A nanobody against a carboxyltransferase domain-containing protein

The target, a Micrococcaceae carboxyltransferase domain-containing protein or one domain of it: MARNLGTLPLNGNTFPFSPTFTVVNVGSTAVRAIVSGADKMAVRKRVRALAQVLSTYDVPGLIRVVPTHDSLLVEFDPSLIEAPTLKRLVRLGDALASGP

The starting nanobody: QVQLVETGGGLVQPGGSLRLSCTASGFTSDYDMSNWVRQAPGKGLEWLSSIIEMVNTKTYADSVKGRFTISRDNAKNTLYLQMNSLQPDDTAVYFCARIDLIDEESSRLYWGQGTQVTVSS

This is the structural model for those sequences.
Amino acid sequence: MARNLGTLPLNGNTFPFSPTFTVVNVGSTAVRAIVSGADKMAVRKRVRALAQVLSTYDVPGLIRVVPTHDSLLVEFDPSLIEAPTLKRLVRLGDALASGP
Amino acid sequence: QVQLVETGGGLVQPGGSLRLSCTASGFTSDYDMSNWVRQAPGKGLEWLSSIIEMVNTKTYADSVKGRFTISRDNAKNTLYLQMNSLQPDDTAVYFCARIDLIDEESSRLYWGQGTQVTVSS
């Protein structure tokens, strides 16, 4: 099991948020994380992993996380958290959930 | 020369407590997210807890909420995990991880070597 460490990135490795993942505004009270890919099972798995991670956040202003088969809608209260901050939280969540 | 080093693991009886430490060196900026993760024998990685710096918030997985407490000492550049009421199912290698967002397209993930926690009679 120590060898499962080999599936993790090396220290200092960069994980680009590749063309297969974007976060866009949806009106003034939501953002949508969109996952692309030819392997629909991998896409669905990534969306579910992100949803699970974000659902554990106890962050003021984060209201609801609503998954679909290839995206995640994240509703927020803009008086408590700003969209750019929320987008960074979503990116952090995906980086953690997706791992190597 | 960036490093994260976990210490504090060991053998403990059910119901016992341990405090894990993760000391960071070689970093030139503040963390975006500090994390504890574990891997039990034959299983995948399980996220346990984070400090999310930009909103100064601590989060916990349901499996450890109420038993584990994450904290950080910035003067010592050290992340802690206080683990109470340990049970055999908590047996795992525990890793600290740091995530920094570099720009809009990339992030950087750092891992320590892990520290073994064994909960057994």
């Amino acid at each position: 099991m120590a060898r499962n460490l080999g599936t993790l990135p090396l220290n200092g490795n960069t994980f680009p948020f590749s063309p297969t993942f974007t976060v866009v505004n949806v009106g003034s009270t939501a953002v949508r994380a969109i996952v692309s890919g030819a392997d629909k099972m991998a896409v669905r798995k990534r969306v579910r992993a992100l949803a699970q991670v974000l659902s554990t956040y106890d962050v003021p202003g984060l209201i609801r996380v609503v998954p679909t088969h290839d995206s995640l809608l994240v509703e927020f209260d803009p008086s408590l958290i700003e969209a750019p901050t929320l987008k960074r939280l979503v990116r952090l969540g995906d980086a953690l959930a997706s791992g190597p | 020369q960036v490093q994260l080093v976990e210490t504090g693991g060991g053998l403990v009886q059910p119901g016992g407590s341990l405090r894990l430490s993760c000391t960071a060196s070689g970093f030139t900026s503040d963390y975006d997210m500090s994390n504890w993760v574990r891997q039990a024998p034959g299983k995948g990685l399980e996220w346990l807890s984070s400090i999310i710096e930009m909103v100064n918030t601590k989060t916990y997985a349901d499996s450890v909420k109420g038993r584990f407490t994450i904290s950080r000492d910035n003067a010592k550049n050290t992340l802690y995990l206080q683990m109470n009421s340990l049970q055999p199912d908590d047996t795992a290698v525990y890793f600290c991880a740091r995530i920094d967002l570099i720009d809009e397209e990339s992030s950087r993930l750092y891992w320590g070597q892990g520290t073994q926690v064994t909960v057994s009679s």

The site centers on a target helix bearing Arg88, Leu89, Arg91, Leu92 and Leu96. All three of the binder's complementarity-determining regions (CDRs) meet it. CDR2 also covers target Tyr57 and Val59, while CDR3 and the framework reach the target's N-terminal loop. Numbering is sequential along each chain. All structures and binding outcomes here are predictions, with no experimental measurements behind them.

The first variant changes binder Glu105 to Trp, and predicted binding is essentially unaffected. In CDR3, the glutamate only grazes target Phe17 and Arg91. Tryptophan forms a backbone hydrogen bond with Phe17 and rests on target Pro19, but contacts lost elsewhere may offset these.

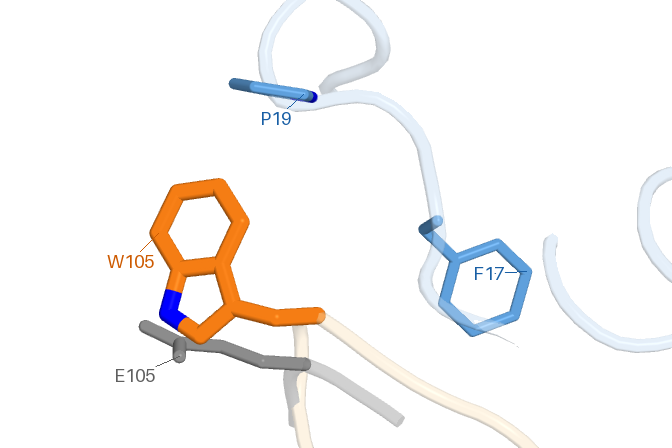
Glu105 to Trp beside target Phe17 and Pro19, with the old side chain gray, the new one orange and target residues blue. The close-ups each come from a single predicted structure, whose polar contacts are dashed; only those that persist from model to model count as bonds in the text.

Changing binder Arg108 to Tyr gives about the same predicted affinity. This CDR3 residue gives up packing and a hydrogen bond at target Gly12 for contact with target Pro16, apparently an even trade.

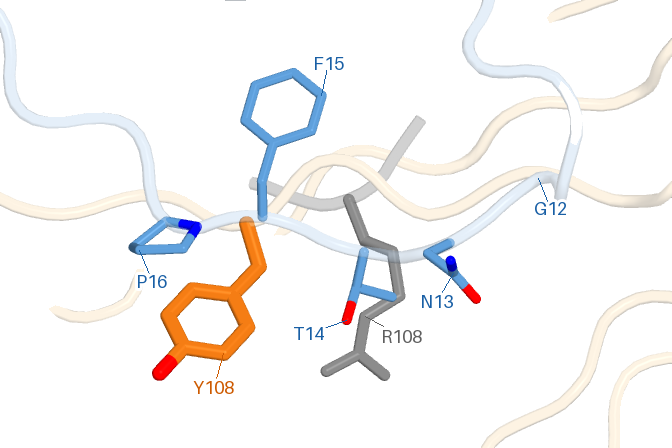
Arg108 to Tyr beside target Gly12 through Pro16.

In this binder, Glu105 to Arg scarcely alters modelled binding. Arginine also bonds to the backbone of target Phe17 through its own backbone, and the tolerated reversal suggests that charge matters little here.

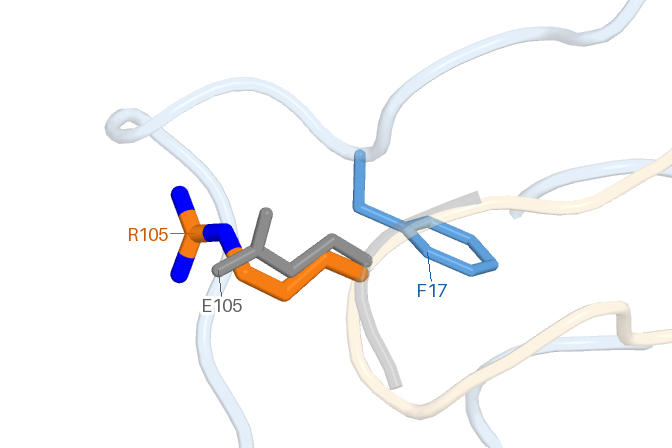
Glu105 to Arg beside target Phe17.

Next, binder Asp32 to Pro is examined, and predicted binding stays level. The CDR1 aspartate forms a salt bridge with target Arg88 and touches target Leu92. Proline keeps neither contact, so their net contribution may be small.

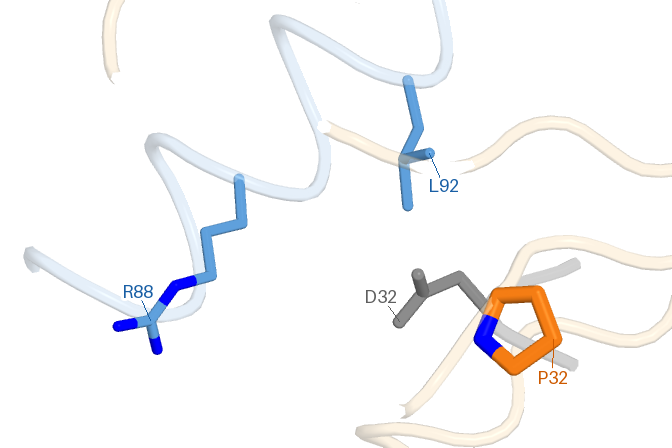
Asp32 to Pro beside target Arg88 and Leu92.

The binder variant Glu105 to Val yields similar computed affinity. Valine makes the same bond to target Phe17 as tryptophan and arginine, a main-chain interaction open to very different side chains.

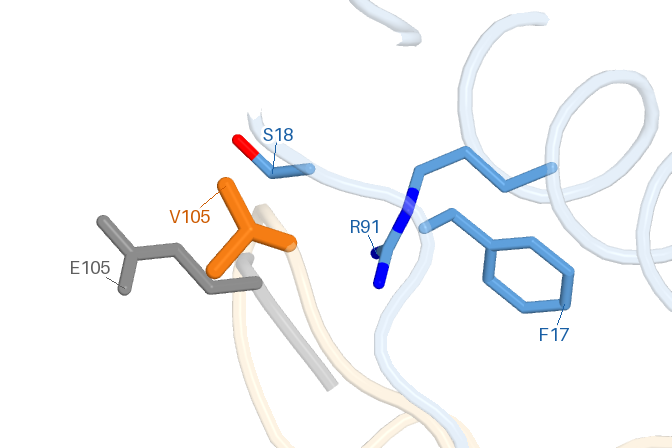
Glu105 to Val beside target Phe17, Ser18 and Arg91.

In the binder's CDR2, Ile52 to Tyr reduces predicted binding. Isoleucine fits against target Tyr57 and Leu89, where a long phenolic ring may lack room. The variant cannot be placed reliably on the target, so this explanation is tentative.

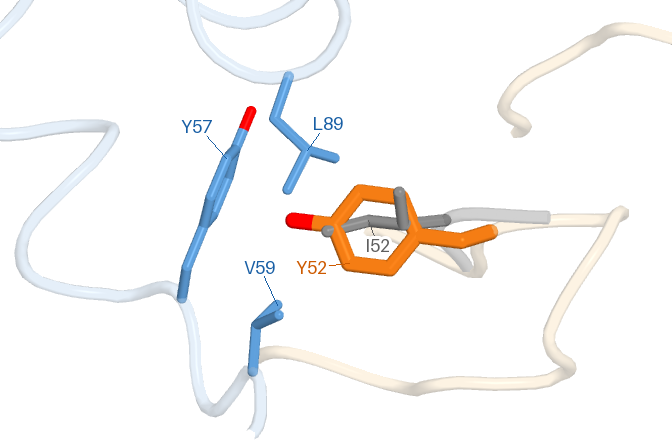
Ile52 to Tyr, with the variant laid onto the earlier pose, beside target Tyr57, Val59 and Leu89.

With binder Tyr110 to Phe, binding is expected to stay much the same. Both rings lie against target Asn11 and Gly12, suggesting that this CDR3 position can spare its hydroxyl.

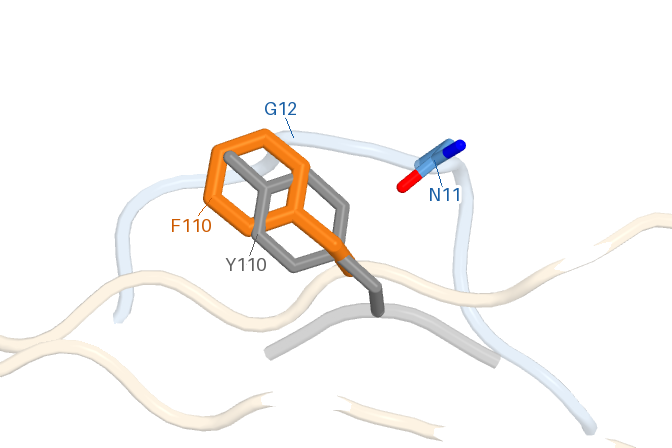
Tyr110 to Phe beside target Asn11 and Gly12.

Changing binder Asn35 to Phe leaves predicted affinity near parity. The CDR1 asparagine only brushes target Leu96, and phenylalanine finds no lasting partner. The binder shifts, gaining some contacts and losing others. The starting nanobody remains the best design so far.

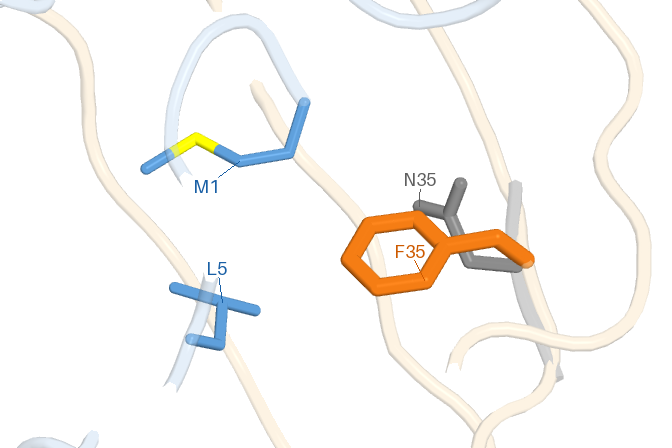
Asn35 to Phe, with the old binder laid onto the new pose, beside target Met1 and Leu5.

In the binder's CDR3, Leu109 to Trp boosts predicted binding. Leucine merely skims the target's N-terminal loop. Tryptophan lies against target Phe15, Leu96 and Pro100, and its backbone hydrogen-bonds to those of target Gly12 and Asn13. The broad indole probably covers nonpolar surface that leucine cannot span, outweighing the helix contacts lost by binder Ile99. Trp109 is carried forward.

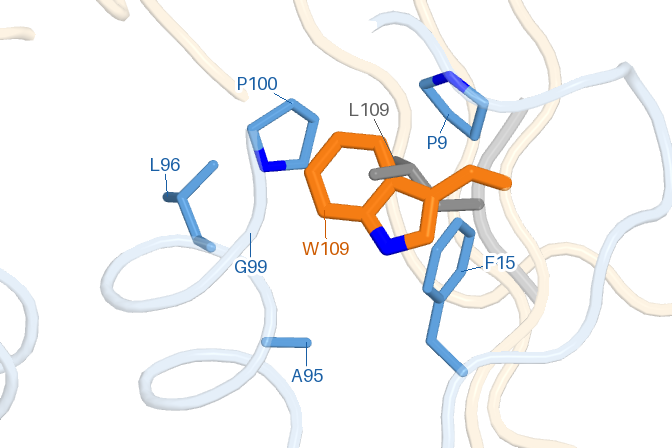
Leu109 to Trp among target Pro9, Phe15, Leu96 and Pro100.

On this background, binder Met33 to Glu is examined, and predicted binding is greatly diminished. The CDR1 methionine rests on target Leu92, whereas the variant has no dependable pose. Burying a carboxylate against leucine would be costly, a likely reason for the loss.

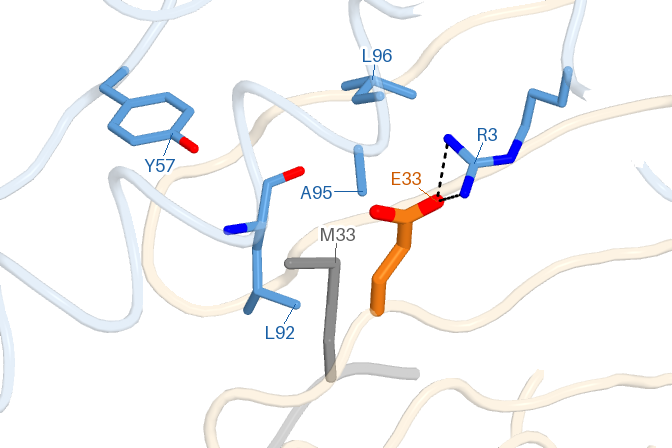
Met33 to Glu near target Tyr57, Leu92, Ala95 and Leu96.

Pairing binder Ile52 to Val with Tyr110 to Gln brings a loss of predicted affinity. As the pose shifts, residue 52 leaves target Tyr57 and Leu89 for Leu92 and Leu96, and glutamine loses the ring's hold on target Asn11 and Gly12. Both replacements remove nonpolar surface, and either could be responsible.

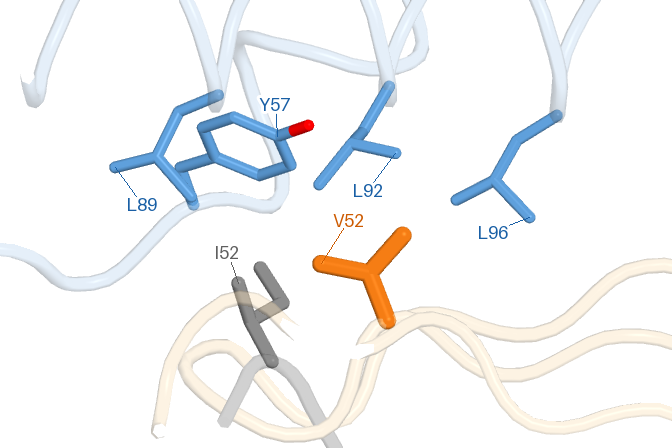
Ile52 to Val among target Tyr57, Leu89, Leu92 and Leu96.

Together, binder Met54 to Phe and Ile102 to Asn strengthen modelled binding. In CDR2, phenylalanine keeps methionine's contacts with target Thr85, Arg88 and Leu89 and adds Leu92. In CDR3, asparagine gives up isoleucine's contact with target Thr14. Fuller coverage of the helix is a plausible cause, though neither replacement is tested alone. Both are carried forward.

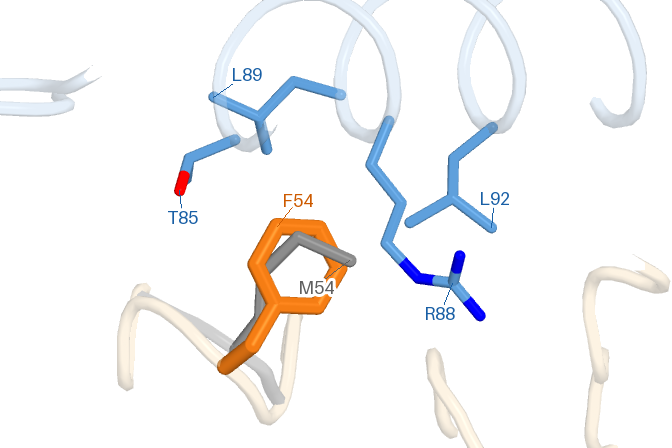
Met54 to Phe beside target Thr85, Arg88, Leu89 and Leu92.

Next come binder Thr57 to Ser and Lys58 to Thr, which diminish predicted binding. Serine hydrogen-bonds to the backbone of target Asp58 but loses threonine's contact with target Val59. Binder residue 58, previously without a steady partner, only grazes that aspartate. The missing methyl group at 57 may matter, as may a bond lost between binder Arg108 and target Gly12. Neither replacement is kept.

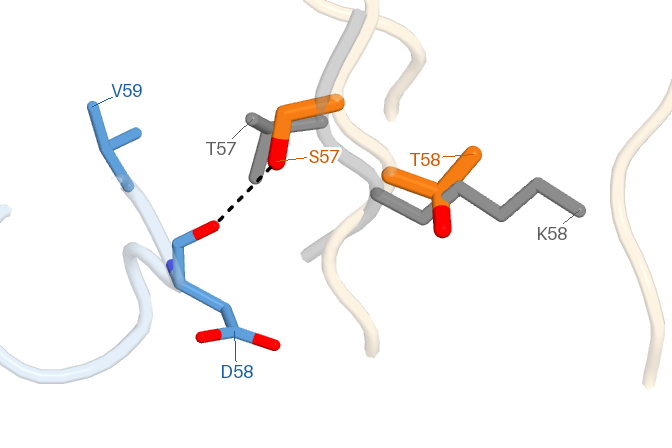
Thr57 to Ser and Lys58 to Thr beside target Asp58 and Val59.

The variant combining binder Met33 to Phe and Tyr110 to Arg shows lower computed affinity. Phenylalanine touches target Leu92 and Leu96, as methionine does in the best design so far, but arginine loses tyrosine's contacts with target Asn11 and Gly12. The pose shifts, and binder Trp47 parts from target Thr56 and Leu96. Either bulk at 33 or the missing ring at 110 could explain the result, and the pair is dropped.

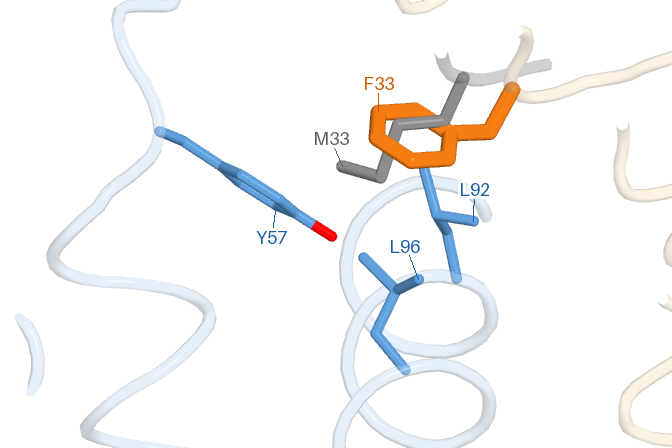
Met33 to Phe beside target Tyr57, Leu92 and Leu96.

In this binder, Asp32 to Asn improves predicted binding. The neutral amide gives up the salt bridge to target Arg88 and now only brushes target Leu92, so its own contacts do not explain the gain. A shift in pose may: binder Tyr31 meets target Arg88, while framework Val37 and Phe95 reach target Leu5 and Leu8, respectively. Proline also removed the charge, without benefit in the starting design, so neutrality alone seems insufficient. Asn32 is carried forward.

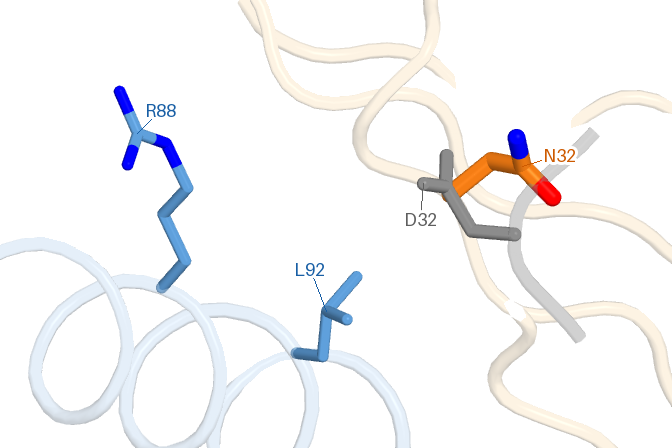
Asp32 to Asn beside target Arg88 and Leu92.

Here binder Asn32 to Phe and Glu105 to Tyr are examined together, and predicted binding is enhanced. Residue 32 still only skims target Leu92. Tyrosine settles against target Phe17 and Thr22, where glutamate had no steady contact, and binder Asp103 gains a backbone hydrogen bond to target Arg91. The new ring contacts may help, but the replacements are not separated, and tryptophan at 105 brought no gain earlier. Both are kept.

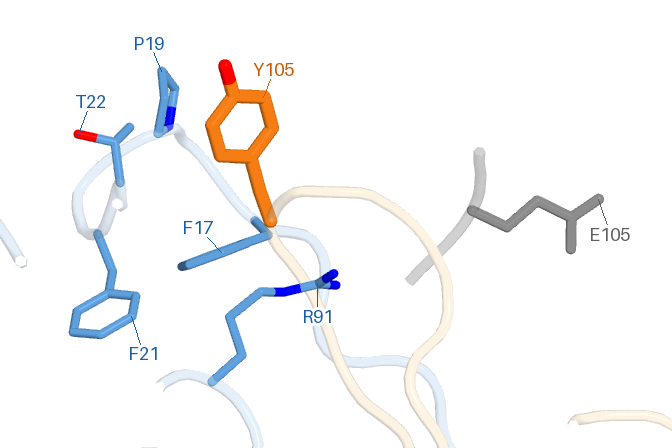
Glu105 to Tyr, with the old binder laid onto the new pose, near target Phe17, Phe21, Thr22 and Arg91.

The best design overall carries Phe32, Phe54, Asn102, Tyr105 and Trp109. Its interface is modelled with confidence, and it is predicted to bind far better than the start: QVQLVETGGGLVQPGGSLRLSCTASGFTSDYFMSNWVRQAPGKGLEWLSSIIEFVNTKTYADSVKGRFTISRDNAKNTLYLQMNSLQPDDTAVYFCARIDLNDEYSSRWYWGQGTQVTVSS

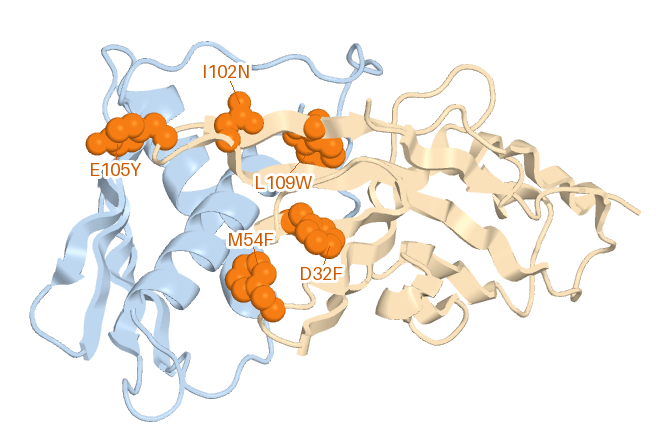
The final complex, with the target pale blue, the binder pale orange and side chains that differ from the start as orange spheres.

The predictions favor broad nonpolar coverage of target Leu89, Leu92 and Leu96, supplied by binder Met33, Ile52, Phe54, Ile99, Leu101 and Trp109. Tryptophan at 109 helps as a single replacement, whereas Phe54 and Tyr105 are supported only as members of pairs. Around this core, the favored binder keeps threonine at 57 against target Val59, an aromatic ring at 110 against target Gly12, hydrophobic framework residues against target Leu5 and Leu8, and CDR3 backbone hydrogen bonds to target Arg91. It needs no salt bridge from position 32. The predictions disfavor glutamate at 33 and tyrosine at 52 and, less certainly because they come paired, smaller side chains at 52 or 57 and flexible polar ones at 110.